The target is a cyclophilin-like fold protein from Prolixibacteraceae: MKIRIHSKNTVLTATLNESKTAINFAALLPVNLNLDDYGQSSKISKLAQRLDVTDADDGFAPKAGDIIYFAPLGNIAIFYEDVKYSSGLIKIGELDGNAKALKAIENIKARIDLTEQDAYNVLSMLKNKELQEDE

The starting binder is a nanobody, numbered sequentially along its chain: QVQLQESGGGLVQPGGSLRLSCAASGRISSNSVMSWFRQAPGKEREFVATAYGDDDETFYADSVQGRFTVSRDNAKNTVYLQMNSLKPEDTAVYYCAISDDRGSSFGFDYWGQGTQVTVSS

A model of the two together, with the target as the first chain:
């Protein structure tokens, strides 16, 4: 599933994975986020609501290009450097292109959206996963 | 400005229980996030549990889910970690950490000095 990250100077694309956490993120779109540099490794922003992480692994070792949800703080992060494993990090997708372009941008005021067709697909995916929660 | 003091660590047998406390001195927002981390010798620091400030929700690492309970008392600026059914692999220095609502979106602004928990027969 493709998402688009619009800023004043460019449009980046990314591909979300099929995890419940990633589908929850897609269901929030479109969103406007202020992405700030963190630790010279990622651009991060707090989400307005926490995502469902019930099916997620305990942690992750991010690589440049990874889009990560940090469950303890409810943050979305787009990495442009490799970082060691940490618990609470959940990969939800990755940039399609060169993530290093993010490093040059100090603060990114971004609109993130998905195609109209994928918006309909996300609603269907959410309904199917909710119906499958019961044993 | 904010200082964190952990207490309640100690030596306990497998299957035992301990309750950790972390009191924050100074001003923190009511929306702050209070979390526990731990670090065993020779290992990376790992996340344990989070108490969110504004809605009583909590979040746990899989390794402690069902055995540990995090809670907070906002009137005392204190976070607790009730640790039950302790195992030798829970042996570590336990740190509390606070992310202020105006601080880093990804990081924690304040860390305690840690309290030792040792689970051994």
């Amino acid at each position: 599933m493709k998402i688009r990250i619009h800023s004043k100077n460019t449009v980046l694309t990314a591909t979300l994975n099929e995890s419940k956490t990633a589908i929850n993120f897609a269901a929030l779109l479109p969103v406007n986020l202020n992405l700030d540099d963190y630790g010279q490794s990622s651009k991060i922003s707090k989400l307005a609501q926490r995502l469902d992480v019930t099916d997620a692994d305990d942690g992750f070792a991010p690589k440049a290009g990874d889009i990560i949800y940090f469950a303890p703080l409810g943050n979305i992060a787009i990495f442009y450097e490799d970082v060691k494993y940490s618990s609470g990090l959940i990969k939800i997708g990755e940039l399609d292109g060169n993530a290093k372009a993010l490093k040059a941008i100090e603060n990114i005021k971004a609109r993130i959206d998905l195609t109209e067709q994928d918006a309909y697909n996300v609603l269907s995916m959410l309904k199917n996963k909710e119906l499958q929660e019961d044993e | 400005q904010v200082q964190l003091q952990e207490s309640g660590g100690g030596l306990v047998q497998p299957g035992g229980s301990l309750r950790l406390s972390c009191a924050a001195s100074g001003r923190i927002s009511s929306n702050s996030v209070m979390s526990w981390f731990r670090q065993a010798p020779g290992k990376e620091r790992e996340f344990v549990a989070t108490a969110y400030g504004d809605d009583d929700e909590t979040f746990y690492a899989d390794s402690v889910q069902g055995r540990f309970t995090v809670s907070r008392d906002n009137a005392k600026n204190t976070v607790y970690l009730q640790m039950n059914s302790l195992k030798p692999e829970d042996t570590a220095v336990y740190y509390c950490a606070i992310s202020d609502d105006r601080g880093s979106s990804f990081g924690f602004d304040y860390w305690g000095q840690g309290t030792q928990v040792t689970v051994s027969s």

All structures and binding outcomes described here are computed predictions, not measurements.

Round 1 changes binder tyrosine 52 to phenylalanine and phenylalanine 59 to valine in CDR2, and serine 104 to glycine in CDR3. Together these replacements greatly raise predicted affinity, and the variant becomes the parent sequence. Without the hydroxyl, position 52 loses its hydrogen bond to the target's Ala71 backbone and lies against Arg50 and Leu73. Val59 keeps only marginal contact, position 104 still has no steady partner, and binder Thr50 gains a hydrogen bond to the target's Pro72 backbone. No single replacement can be credited.

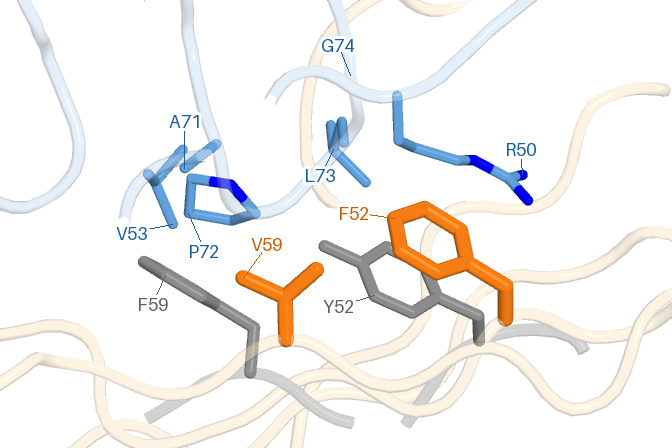
Tyrosine 52 to phenylalanine and phenylalanine 59 to valine (old gray, new orange), with target Arg50, Ala71 and Leu73 (blue). The close-ups each come from a single predicted structure, whose polar contacts are dashed; the discussion ignores those that don't recur across predictions.

In round 2, the phenylalanine 52 to histidine form is predicted to bind far worse than the parent sequence. Packing against target Arg50 and Leu73 gives way to glancing contact with Pro72 and Leu73, suggesting that a smaller, polar ring suits this surface poorly.

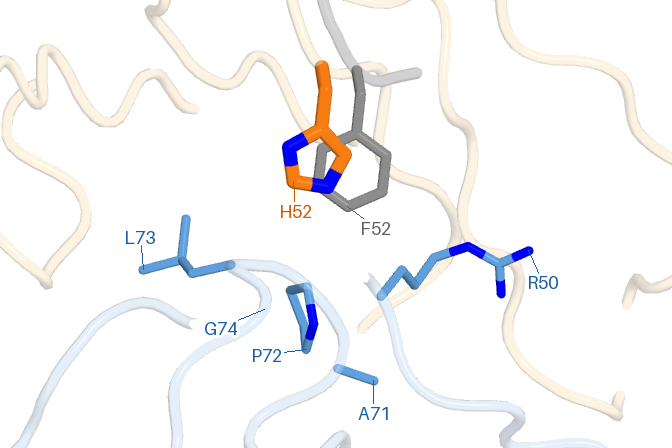
Phenylalanine 52 to histidine, with target Arg50, Pro72 and Leu73.

The round 3 variant, phenylalanine 52 to tryptophan, phenylalanine 106 to asparagine and phenylalanine 108 to glutamate, is dropped for far weaker predicted binding. It cannot be placed reliably on the target. The two CDR3 phenylalanines had covered largely hydrophobic target residues, including Ile44, Phe70 and Leu73, which polar side chains probably match badly.

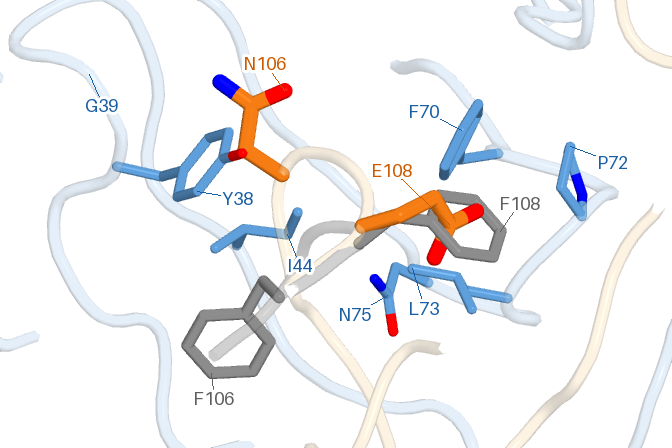
Phenylalanine 106 to asparagine and phenylalanine 108 to glutamate, overlaid on the earlier pose near target Ile44 and Phe70.

Round 4 changes valine 33 to leucine, valine 59 to isoleucine and phenylalanine 108 to tyrosine, which sharply lowers predicted affinity. No dependable binding orientation emerges. In the parent sequence, Val33 of CDR1 and Phe108 both meet target Leu73, so added bulk may crowd it.

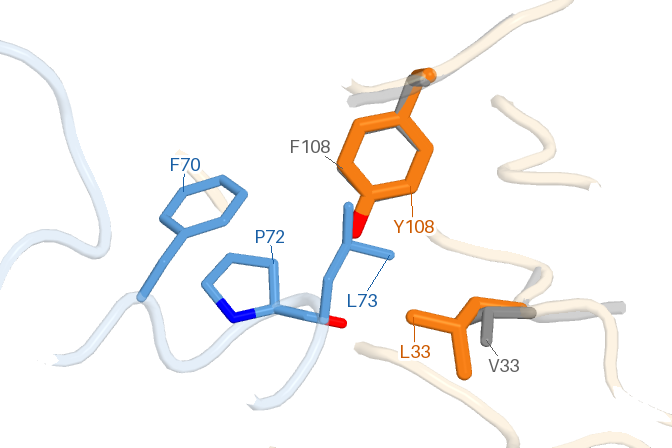
Phenylalanine 108 to tyrosine and valine 33 to leucine, overlaid on the earlier pose near target Phe70 and Leu73.

In round 5, the aspartate 54 to glutamate form is predicted to perform on a par with the parent sequence, which is retained. Both acids only graze target Arg50, so the longer CDR2 side chain adds little.

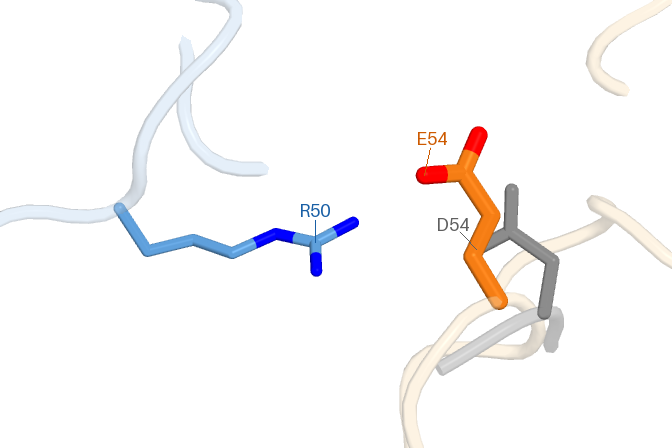
Aspartate 54 to glutamate, with target Arg50.

The round 6 variant, phenylalanine 106 to serine, is dropped for weaker computed binding. The ring had rested on target Tyr38, Ile44 and Ser45, whereas serine scarcely reaches the surface and the backbone hydrogen bond to target Asn75 disappears. The site appears to need hydrophobic volume.

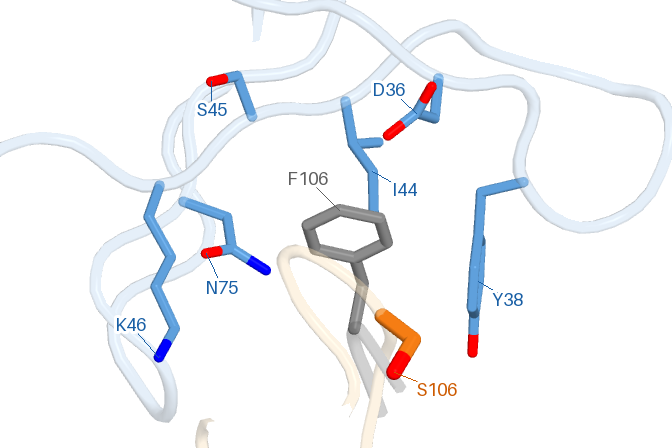
Phenylalanine 106 to serine, with target Tyr38, Ile44 and Asn75.

Round 7 changes phenylalanine 106 to leucine, which raises predicted affinity and is carried forward. Leu106 keeps target Tyr38 and Ile44, trading Ser45 and the Asn75 hydrogen bond for Phe70, Ala77 and Phe79. Its branched tip seems to fit this hydrophobic pocket better than a flat ring. Binder Asp54 also gains a salt bridge to target Lys46.

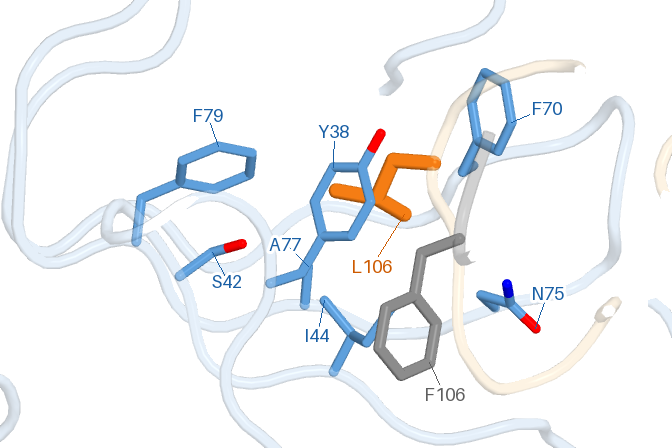
Phenylalanine 106 to leucine, with the old binder overlaid on the new pose near target Tyr38, Phe70 and Phe79.

In round 8, the form with valine 59 to glutamine, serine 105 to tryptophan and leucine 106 to isoleucine is expected to bind worse than the parent sequence. Gln59 adds hydrogen bonds to target Leu51 and Tyr69, and Trp105 exchanges a backbone bond to target Asn75 for packing against Ile44 and Ser45. Ile106, however, retains only target Tyr38, a loss that may outweigh those gains.

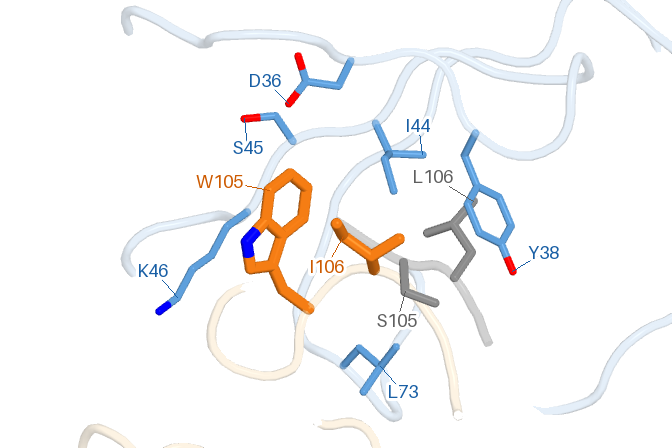
Serine 105 to tryptophan and leucine 106 to isoleucine, with the old binder overlaid on the new pose near target Tyr38 and Ile44.

The round 9 variant, serine 35 to tyrosine, aspartate 54 to glutamate and phenylalanine 108 to isoleucine, is dropped for much poorer modelled binding. Its placement is uncertain. Binder Ser35 and Phe108 had both bordered target Pro72, where tyrosine may be too large and isoleucine a poor substitute for a ring.

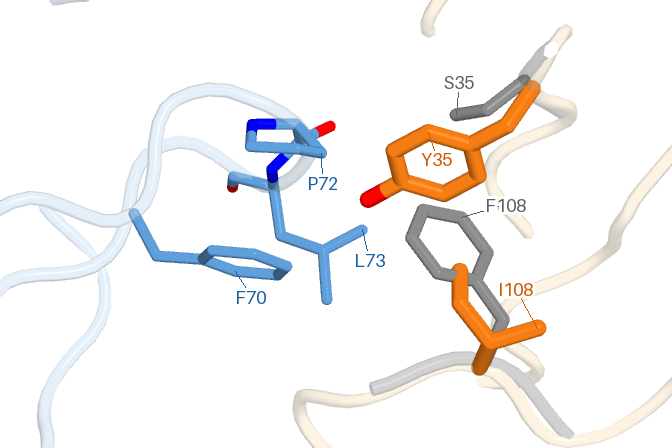
Phenylalanine 108 to isoleucine and serine 35 to tyrosine, overlaid on the earlier pose near target Pro72.

Round 10 changes phenylalanine 52 to aspartate, glycine 104 to aspartate and serine 105 to threonine, which lowers predicted affinity. Asp52 replaces aromatic packing with a salt bridge to target Arg50, while binder Asp54 and Asp55 lose their bridges, perhaps through competition. Position 104 stays peripheral, and Thr105 adds contact with target Tyr38.

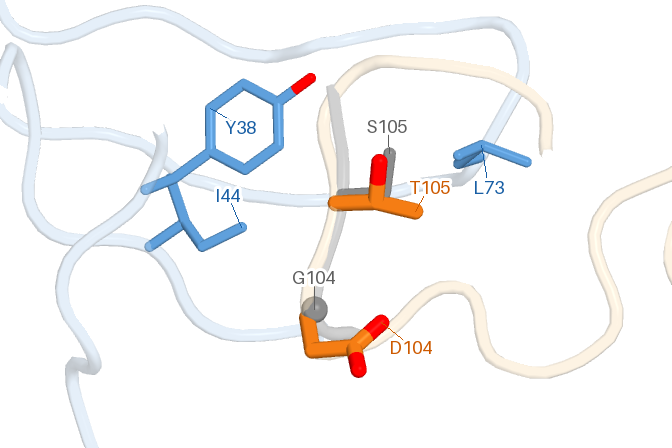
Serine 105 to threonine and glycine 104 to aspartate, with target Tyr38 and Ile44.

In round 11, the aspartate 55 to serine form is predicted to bind worse than the parent sequence. The salt bridge to target Arg50 disappears and serine finds no lasting partner, suggesting that negative charge helps here.

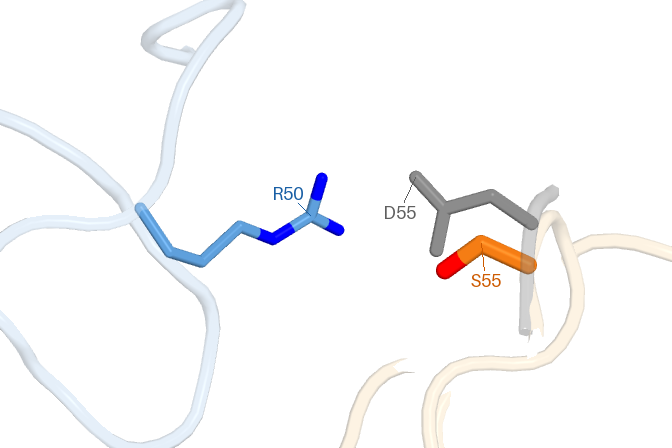
Aspartate 55 to serine, with target Arg50.

The round 12 variant, phenylalanine 52 to arginine, aspartate 55 to asparagine and arginine 102 to phenylalanine, is dropped for far weaker predicted binding. Without a reliable pose, explanations are tentative. CDR2 becomes less negative beside target Arg50, and phenylalanine cannot reproduce the hydrogen bonds from the Arg102 side chain to the target backbone at Leu47 and Leu73.

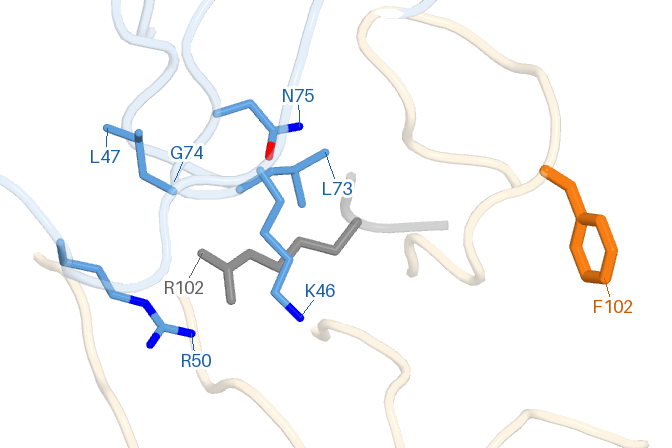
Arginine 102 to phenylalanine, overlaid on the earlier pose near target Lys46, Leu47 and Leu73.

Round 13 changes valine 33 to serine, serine 35 to alanine and glycine 107 to methionine, which raises predicted affinity and gives a new parent sequence. None of the new residues makes close contact, so their own interactions do not explain the gain. Elsewhere, binder Phe52 reaches target Pro72, Leu106 gains a backbone hydrogen bond to target Tyr38, and Arg102 eases away from the like charge of target Lys46.

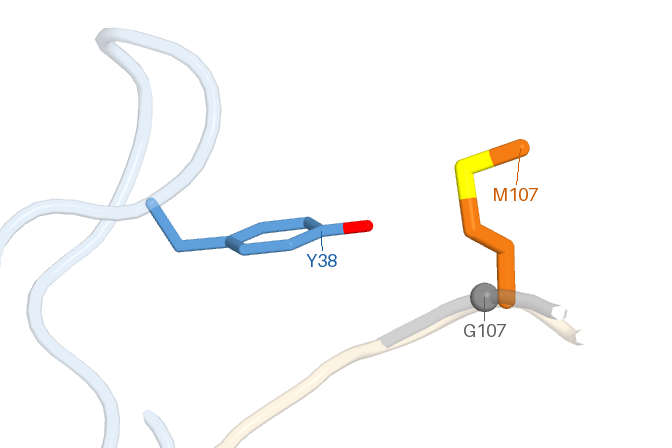
Glycine 107 to methionine, with target Tyr38.

In round 14, the aspartate 55 to glutamate form roughly matches the parent sequence in predicted binding and is not adopted. Glutamate, like serine, loses the steady bridge to target Arg50, so retaining the charge may matter more than that particular pairing.

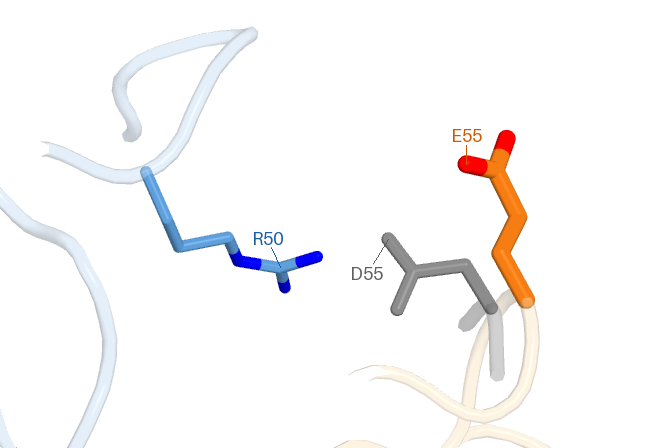
Aspartate 55 to glutamate, with target Arg50.

The round 15 variant, leucine 106 to isoleucine, is dropped for much weaker computed binding. Ile106 keeps target Tyr38 and Ile44 but loses Phe70 and Phe79, and its backbone bond shifts from Tyr38 to Asn75. Because the residues are isomers, branching next to the backbone is the likely obstacle.

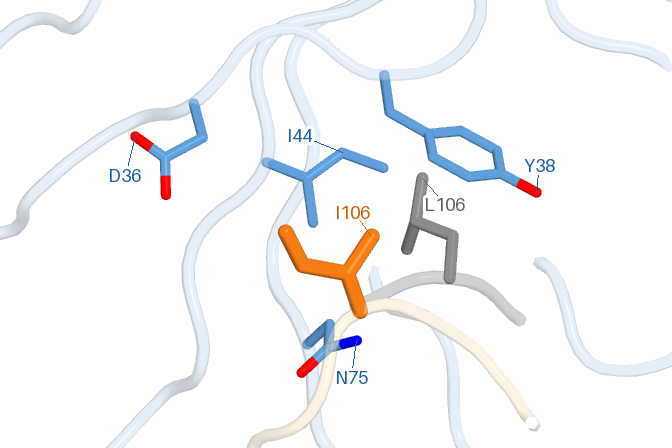
Leucine 106 to isoleucine, with the old binder overlaid on the new pose near target Tyr38, Ile44 and Asn75.

Round 16 changes phenylalanine 52 to arginine, aspartate 54 to glutamate and aspartate 55 to glycine, which greatly lowers predicted affinity. Arg52 merely brushes target Pro72 and Leu73, where the ring had packed, and positions 54 and 55 lose their salt bridges. Placing arginine near target Lys46 and Arg50 may add repulsion.

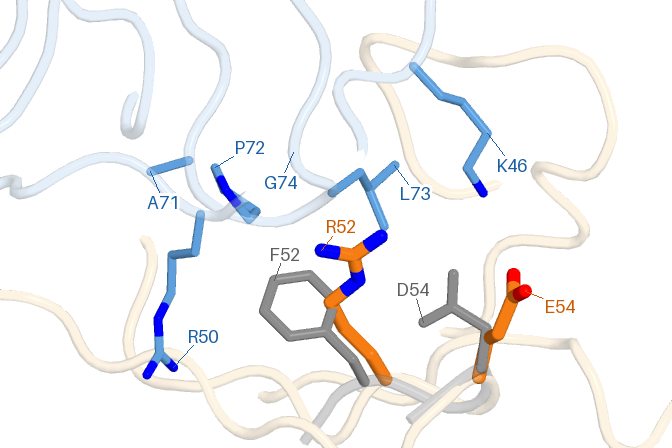
Phenylalanine 52 to arginine and aspartate 54 to glutamate, with target Lys46, Arg50 and Pro72.

In round 17, the form with arginine 102 to aspartate, serine 105 to aspartate and leucine 106 to tryptophan is expected to bind worse than the parent sequence. Position 102 stays marginal, and Asp105 adds contact with target Tyr38. Trp106 reaches target Leu89 but loses Phe79 and the backbone bond to Tyr38, possibly because it is too large to seat fully.

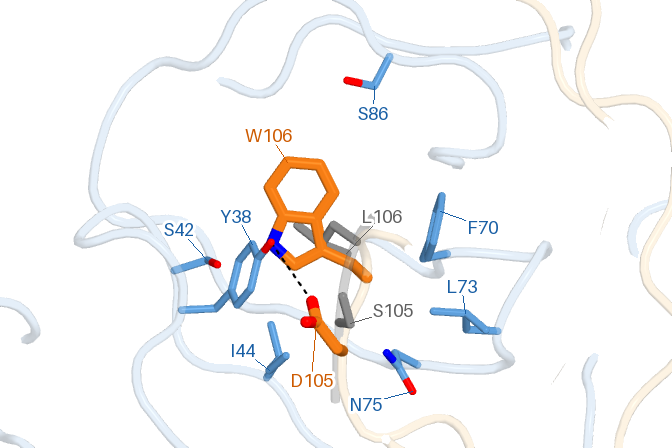
Leucine 106 to tryptophan and serine 105 to aspartate, with target Tyr38, Phe70 and Asn75.

The round 18 variant, phenylalanine 52 to tryptophan, glutamate 57 to arginine and glycine 103 to alanine, is dropped for far poorer predicted binding. Trp52 hydrogen-bonds to the target's Pro72 backbone but no longer packs against Pro72 or Leu73. Charge reversal at position 57 removes a salt bridge to target Arg50, while position 103 remains peripheral.

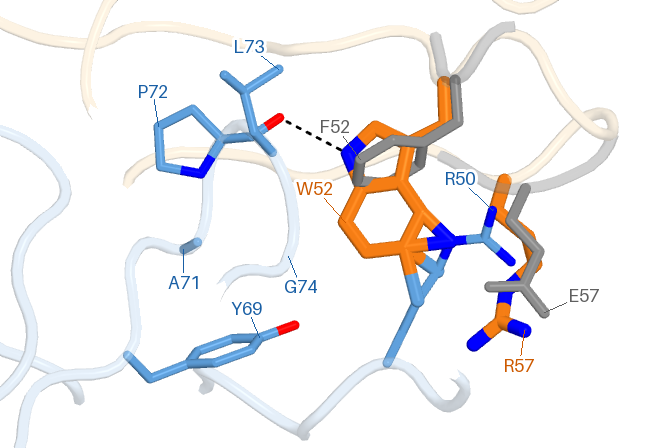
Phenylalanine 52 to tryptophan and glutamate 57 to arginine, with target Arg50, Pro72 and Leu73.

The best design combines the replacements of rounds 1, 7 and 13. Its interface is confidently modelled, and it is predicted to bind far better than the starting nanobody: QVQLQESGGGLVQPGGSLRLSCAASGRISSNSSMAWFRQAPGKEREFVATAFGDDDETVYADSVQGRFTVSRDNAKNTVYLQMNSLKPEDTAVYYCAISDDRGGSLMFDYWGQGTQVTVSS

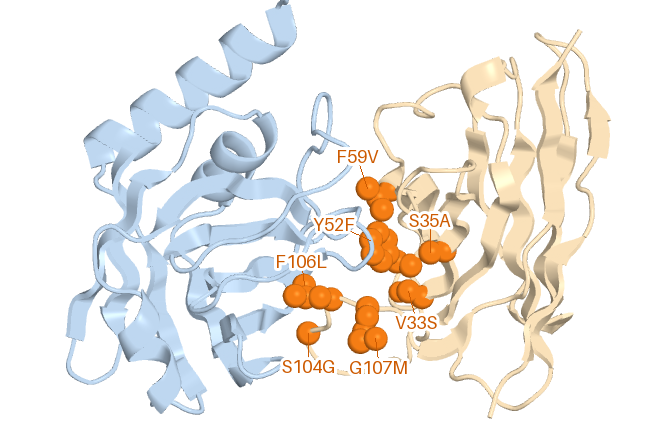
The final complex, with the target pale blue, the binder pale orange and side chains that differ from the start as orange spheres.

Against this target, the predictions favor well-fitted hydrophobic side chains beside an acidic CDR2. Leucine is the best residue tried at binder position 106, meeting target Tyr38, Ile44, Phe70 and Phe79. Binder Phe37, Phe47, Phe52 and Phe108 surround the target's Pro72–Leu73 loop, supported by hydrogen bonds from Thr50 to target Pro72 and from the Ser105 backbone to target Asn75. Binder Asp54, Asp55 and Glu57 complement target Arg50, with Asp54 also reaching Lys46, and glutamate is tolerated as a single replacement at 54 or 55. The predictions disfavor serine or isoleucine at 106, histidine at 52 and loss of charge at 55. On evidence from combined replacements only, they also discourage replacing Phe108 or introducing positive charge opposite target Arg50.